Designing a nanobody against an Altiarchaeota lipoate–protein ligase

How can a binder cover exposed nonpolar side chains without stranding the charges and backbone groups beside them away from water? This site on the lipoate–protein ligase of an Altiarchaeota archaeon poses that problem.

Target sequence: MELHEVDHKVPNGKLIRIKAALMGNSIQQITITGDFFLHPEERIVELERVLVGYEVDERKITSITNRILSGTTMVGISSNELTKAIMKLRSI

Starting nanobody: QVQLVETGGGLVQAGGSLRLSCAASGNPISDYGLGWYRQAPGKQRELVAAILSDGLTGYADSVQGRFTISRDNAKNAVYLQMNSLTPEDTAVYFCNASRSYSDGGRLRDNYWGQGTQVTVSS

Predicted complex (target, then binder):
């Protein structure tokens, strides 16, 4: 199991940090932090939970992120930027 | 620690304006994202507006164009200018300060004020 930390800078200024434990390309644990507001705030925790067991695959990550964050109010972050941040786990 | 105290609530007629203030004490707010939330009777608390540490703002759809959030780090304060108020804006408004830790912990620094009542009559 490999531990990874990636930083993703959103254009115009916010840092998103992803910490993940991977087994191969499969997410075993993931934590998403950053200077953003997201409401309902429980959706980020739900996203972290749902991602466990999935491979870091752009199609799957995009689909999951969009579904879980559908209908949320976000400041400083978007589903697209969060997907880009998670996909950096594959570049390691 | 950060303590937050909201002021500026009250009764206002529809179409009117109010300006809410939130004074912070303890730690400086410069590293915090700041938000205004509201809770109407029988409803869940909802985010109304947020302003991040670098000044980026965002608003709930229901208040976009009518409300403006601002911050003054030197005065350790955050404000909400509310224009064109309607009875649907009636709620207790809460100030929030939050930040995430860069060393990988979950965001745990999350402070709330006690709220200020805003009542909009027709």
């Amino acid at each position: 199991m490999e531990l990874h930390e990636v930083d993703h800078k959103v254009p115009n200024g916010k840092l998103i940090r992803i910490k993940a434990a991977l087994m191969g390309n499969s997410i075993q644990q993931i934590t998403i932090t950053g200077d953003f507001f997201l409401h309902p705030e429980e959706r980020i925790v739900e996203l972290e939970r749902v991602l466990v067991g999935y491979e870091v695959d752009e199609r799957k990550i995009t689909s999951i992120t969009n579904r879980i964050l559908s209908g949320t109010t976000m400041v400083g972050i978007s589903s697209n930027e969060l997907t880009k941040a998670i996909m950096k786990l594959r570049s390691i | 620690q950060v303590q937050l105290v909201e002021t500026g609530g009250g009764l206002v007629q529809a179409g009117g304006s109010l300006r809410l203030s939130c004074a912070a004490s303890g730690n400086p707010i410069s590293d915090y994202g700041l938000g205004w939330y509201r809770q109407a009777p029988g409803k869940q608390r909802e985010l109304v507006a947020a302003i991040l540490s670098d000044g980026l703002t965002g608003y709930a759809d229901s208040v976009q164009g009518r409300f403006t959030i601002s911050r003054d780090n030197a005065k350790n304060a955050v404000y909400l200018q509310m224009n064109s108020l309607t009875p649907e804006d009636t709620a207790v408004y809460f100030c929030n300060a939050s930040r995430s830790y860069s060393d990988g912990g979950r965001l745990r620094d999350n402070y709330w004020g006690q709220g200020t009542q805003v009542t909009v009559s027709s």

All structures and outcomes here are computed rather than measured. Each candidate makes replacements in the reference, the best design so far. Numbering is sequential along each chain, and residues are the binder's unless marked as the target's.

1. Gly35 in CDR1 grazes target Phe37, and Tyr59 in CDR2 grazes target Thr73. With G35A and Y59S, does the binder become less sticky? No, it is predicted to be stickier and becomes the reference. Ala35 packs against target Phe37 and Glu46 against target His39, although Asp54 loses its salt bridge to target Lys14. The added methyl may fill a gap, but neither replacement is tested alone.

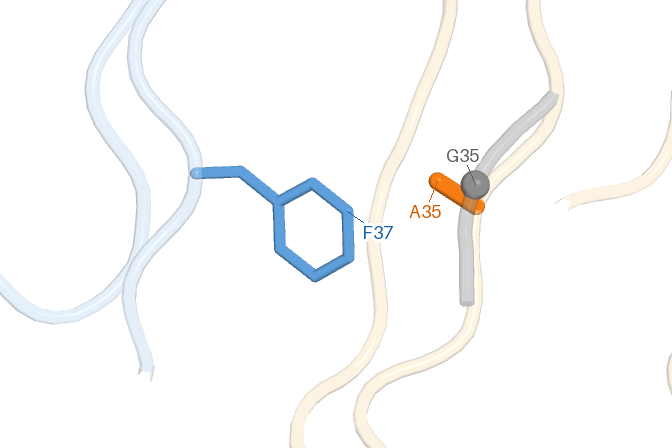
G35A beside target Phe37, with the old side chain gray, the new one orange and target residues blue. Only one of the repeated predictions is pictured each time, with dashes for its possible hydrogen bonds; the description keeps to bonds found in a majority of the models.

2. Leu52 rests against target Phe37 and Val75, while Asp54, Ser59 and CDR3's Asp103 make only glancing contacts. Do L52S, D54T, S59E and D103T make the binder stick better? No, predicted binding is far worse. No reliable pose emerges, possibly because serine cannot supply leucine's nonpolar surface.

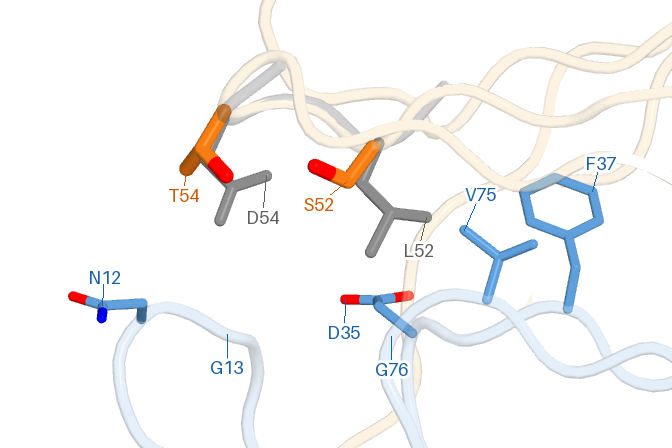
L52S and D54T laid onto the reference pose, near target Asn12, Phe37 and Val75.

3. Leu34 in CDR1 brushes target Phe37, and Gly58 in CDR2 brushes target Val75. How does binding shift with L34F and G58W? The prediction shifts downward. The pose is uncertain, so crowding by the added rings is only a guess.

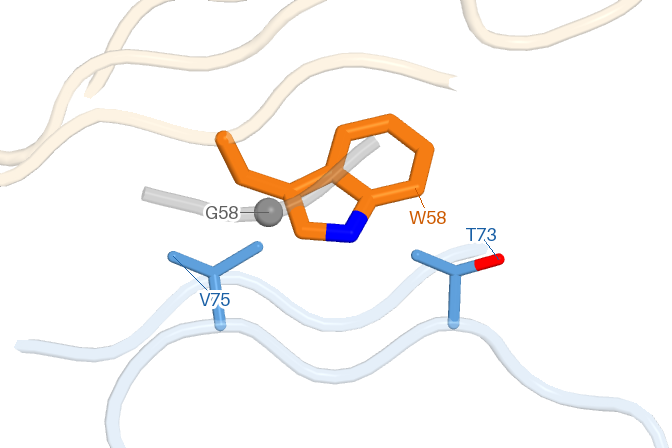
G58W near target Thr73 and Val75.

4. Ser59 lightly touches target Thr73, as Asp103 does target Arg17. Do S59Y and D103G give the target a stronger partner? No, a predicted equivalent, so the reference stays. The pose shifts, and Tyr101 meets target Phe36 while Glu46 leaves target His39, perhaps an even trade.

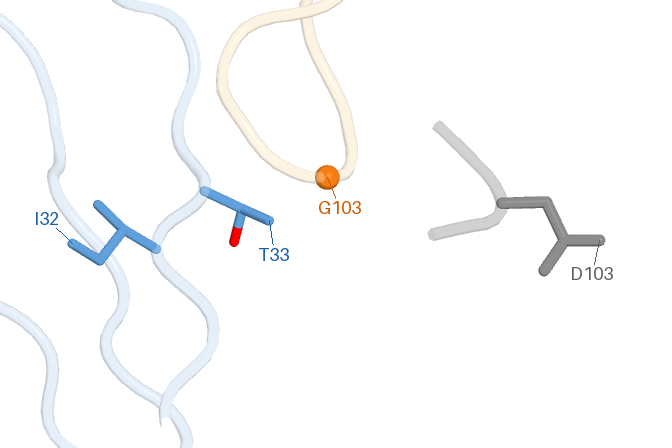
D103G near target Ile32 and Thr33, with the old binder laid onto the new pose.

5. Leu34 skims target Phe37, and Thr57 in CDR2 skims target Val75. Do L34S and T57A enhance binding? No, predicted binding is essentially unaltered, and neither is kept. Leu52 gains packing with target Asp35 and Phe36, and Ser53 hydrogen-bonds to that aspartate, without evident benefit.

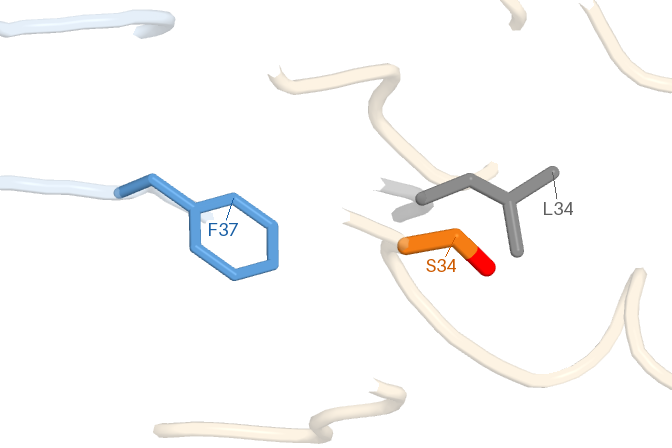
L34S beside target Phe37.

6. Gly58 scarcely reaches target Val75. With G58W alone, does the binder become less sticky? Yes, it is modelled as less sticky. Tryptophan lies against target Thr73 and Val75, but other contacts rearrange, and Ser53 trades its hydrogen bond to target Lys14 for one to target Asp35. Bulk here may disturb the surrounding fit.

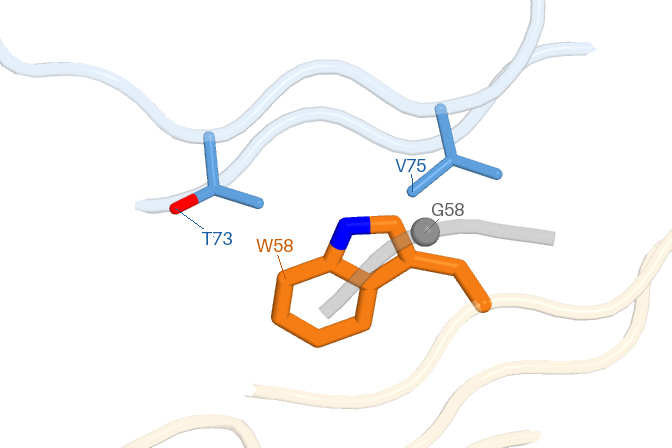
G58W beside target Thr73 and Val75.

7. Ala35 sits against target Phe37, and Asp54 grazes target Asn12 and Gly13. Do A35F and D54N make the binder stick better? No, computed binding is far worse. No dependable pose forms; an oversized ring or the loss of charge near target Lys14 could be responsible.

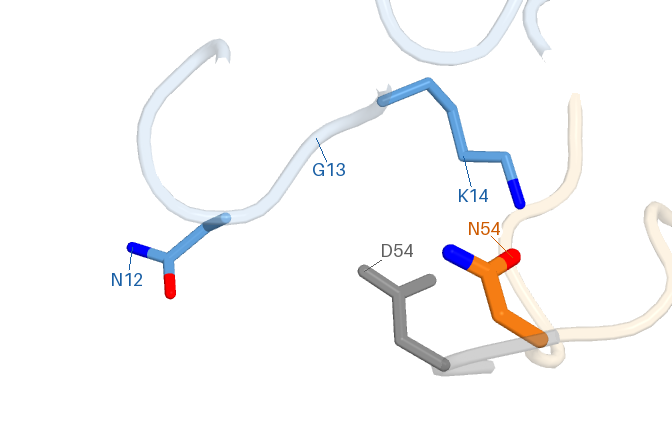
D54N near target Asn12, Gly13 and Lys14.

8. Gly58 offers target Val75 only a light touch. How does binding shift with G58F? It is predicted to fall sharply. There is no trustworthy pose, but the losses with both phenylalanine and tryptophan suggest that this position needs glycine's smallness or backbone freedom.

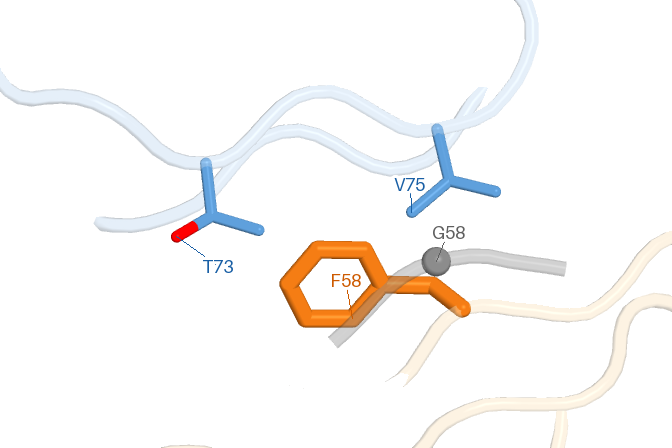
G58F near target Thr73 and Val75.

9. In CDR3, Asp103 brushes target Arg17 and Gly105 brushes target Thr33. Do D103E and G105E make a stronger partner? No, the modelled partner is equivalent and is set aside. Neither glutamate holds a lasting contact, so both probably face water.

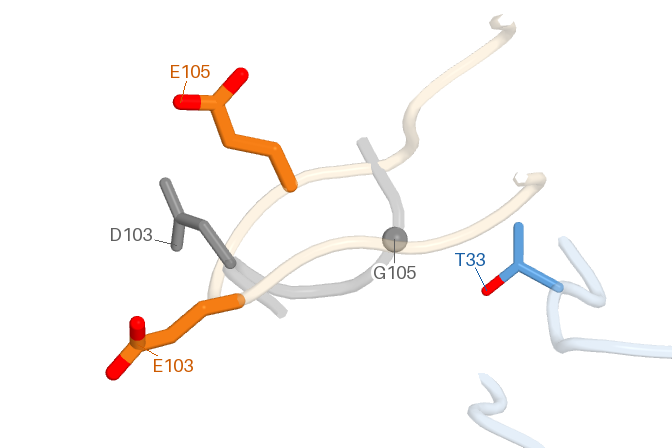
D103E and G105E with target Thr33.

10. Ser100 in CDR3 makes a backbone hydrogen bond with target Asp35. Does S100T enhance binding? No, expected binding is about the same, and serine stays. Threonine only skims target Thr33, Gly34 and Asp35, suggesting that the bond contributes little.

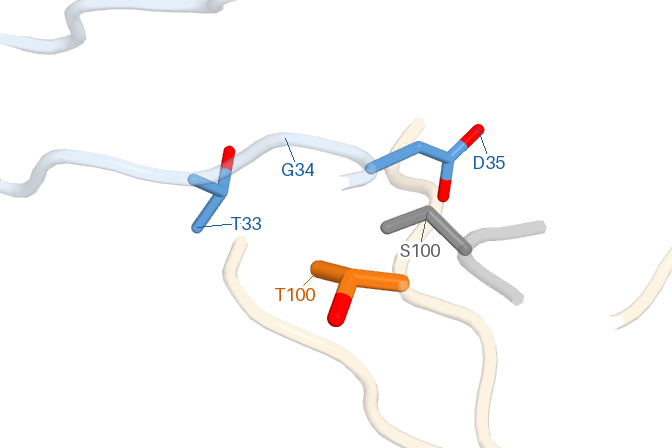
S100T near target Thr33, Gly34 and Asp35.

11. Gly33 in CDR1 hardly touches target Phe37. With G33V, does the binder become less sticky? No, it is predicted to be far stickier and becomes the reference. Valine packs against that ring and the pose shifts: Tyr37 meets target His39, Leu56 meets target Gly13, and Asp54 regains its salt bridge to target Lys14. Ala35, Glu46 and Ala50 each lose some packing. The gain probably reflects both nonpolar contact and the new seating.

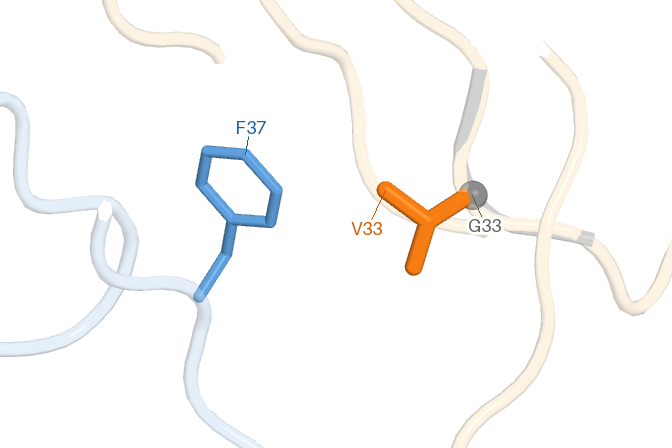
G33V beside target Phe37, with the old binder laid onto the new pose.

12. Ala50 in CDR2 nestles against target Phe37. Does A50R make the binder stick better? No, predicted binding is far worse. The binder finds no convincing pose, plausibly because a long, charged side chain cannot fit this snug nonpolar spot.

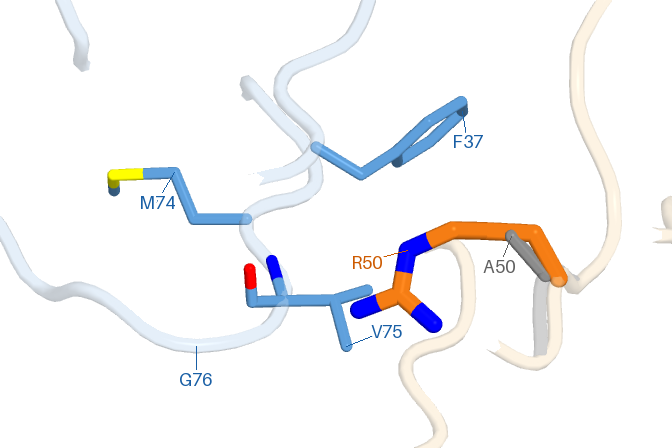
A50R laid onto the reference pose, near target Phe37, Met74 and Val75.

13. Ser100 now has no stable target contact. How does binding shift with S100L? The prediction shifts upward, making this candidate the reference. Leucine lies against target Asp35 and Phe36, apparently reaching surface that serine cannot.

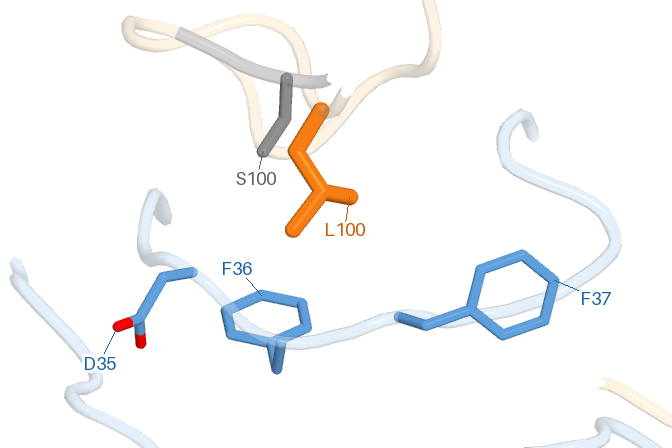
S100L beside target Asp35, Phe36 and Phe37.

14. Leu52 packs against target Lys14, Phe37 and Val75, while Thr57 and CDR3's Gly104 and Arg106 touch the target lightly. Do L52Q, T57V, G104D and R106K make a stronger partner? No, a far weaker one is predicted. The pose is unresolved. A polar residue at position 52 is again suspect, though the other replacements may share the blame.

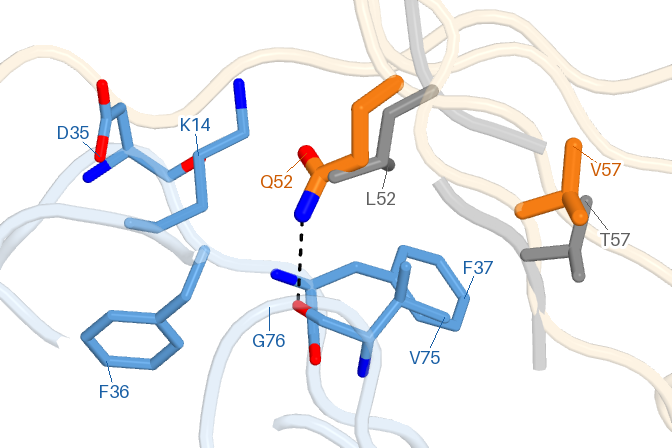
L52Q and T57V near target Lys14, Phe37 and Val75.

15. Ala35 and CDR3's Ser98 and Ser102 lack steady contacts, while Leu107 lies against target Phe37 and makes a backbone hydrogen bond to target Glu41. Do A35G, S98F, S102G and L107A enhance binding? Yes, computed binding improves, and all four enter the reference. Phe98 and Leu100 pack against target Phe37 in place of Val33, Leu52 and Leu107. Ala107 keeps the hydrogen bond, and Gly102 bonds backbone to backbone with target Gly34. Aromatic packing and a more pliable loop may both help, but their shares are unknown.

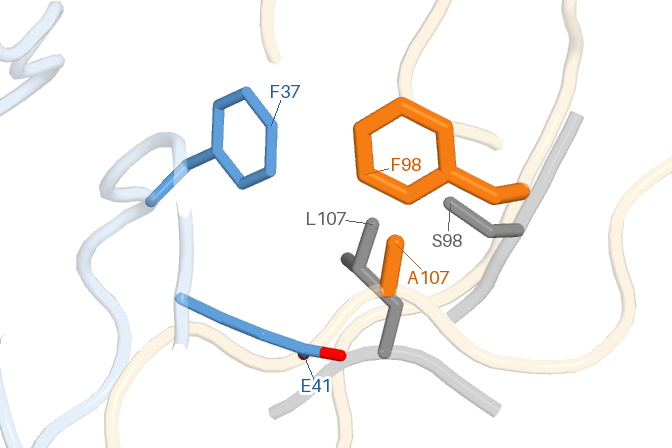
L107A and S98F near target Phe37 and Glu41.

16. Leu56 in CDR2 covers target Gly13 and Lys14, Ala107 bonds to target Glu41, and Thr57 and Gly105 make faint contacts. With L56T, T57A, G105Y and A107V, does the binder become less sticky? Yes, it is predicted to be less sticky. Tyr105 packs against target Phe36 and Ile44, but position 56 loosens and the backbone bonds from positions 102 and 107 disappear. These losses seem to outweigh the ring and a new bond from Gly104 to target Gly34.

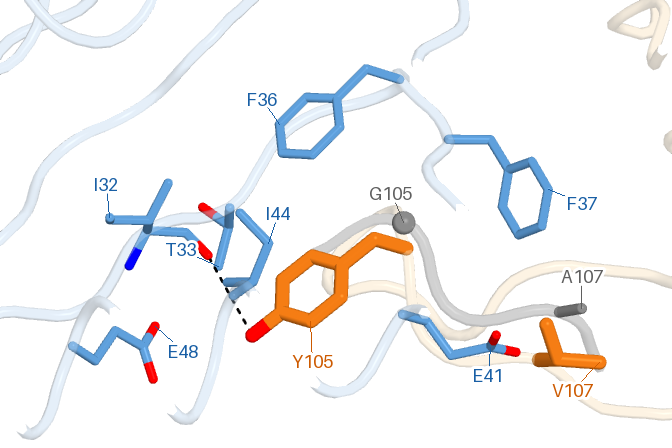
G105Y and A107V near target Phe36, Phe37, Glu41 and Ile44.

17. Gly104 skims the target around Gly34, Phe36 and Ile44. Does G104K make the binder stick better? No, modelled binding worsens. Lysine forms a salt bridge with target Glu48, but Gly102 loses its bond to target Gly34, and Leu52 its packing with target Lys14. The new charge pair may come at the cost of the loop's fit.

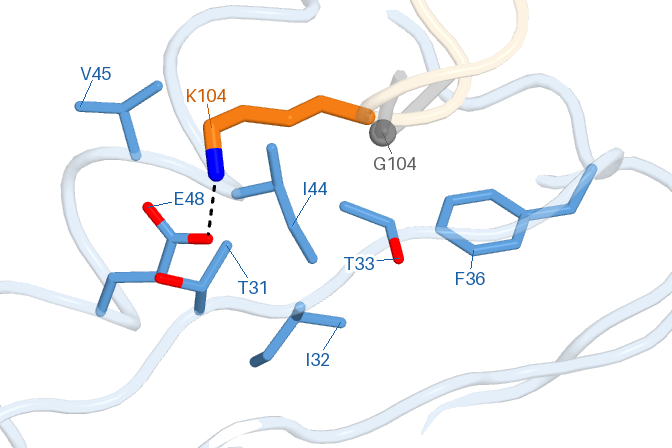
G104K near target Phe36, Ile44 and Glu48.

18. Val33 now has no lasting contact, and Thr57 grazes target Val75. How does binding shift with V33T and T57A? The prediction hardly shifts, so the reference stays. Contacts at both positions remain marginal or absent, which probably explains the tolerance.

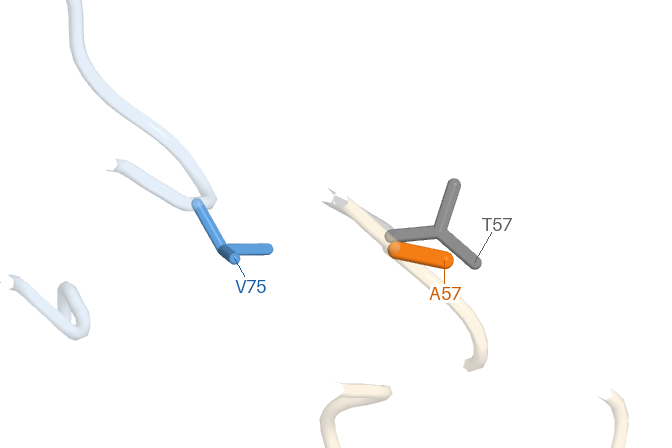
T57A beside target Val75.

The best design is candidate 15, predicted to bind far better than the start. It carries G33V, Y59S, S98F, S100L, S102G and L107A, with position 35 back to glycine.

Final sequence: QVQLVETGGGLVQAGGSLRLSCAASGNPISDYVLGWYRQAPGKQRELVAAILSDGLTGSADSVQGRFTISRDNAKNAVYLQMNSLTPEDTAVYFCNAFRLYGDGGRARDNYWGQGTQVTVSS

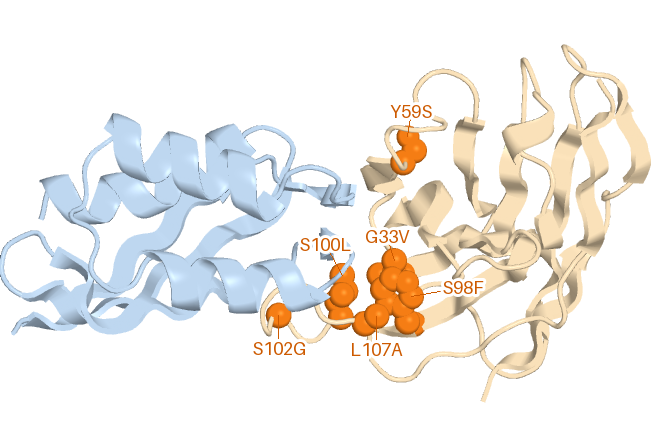
The final complex, with the target pale blue, the binder pale orange and side chains that differ from the start as orange spheres.

The predictions favor a nonpolar enclosure for target Phe37, built from framework Leu47, a small Ala50, aromatic Phe98 and Leu100. Nearby, Tyr37 and Leu47 cover target His39, while Leu52 and Leu56 flank target Lys14 and acidic Asp54 pairs with its charge. In CDR3, small Gly102 and Ala107 make backbone hydrogen bonds to target Gly34 and Glu41, and Arg106 rests against that glutamate.

The predictions disfavor arginine at binder position 50, aromatic rings at 58, lysine at 104 and, less certainly, polar residues at 52. They favor adding nonpolar contact around target Phe37 while leaving CDR3 room to make its backbone bonds.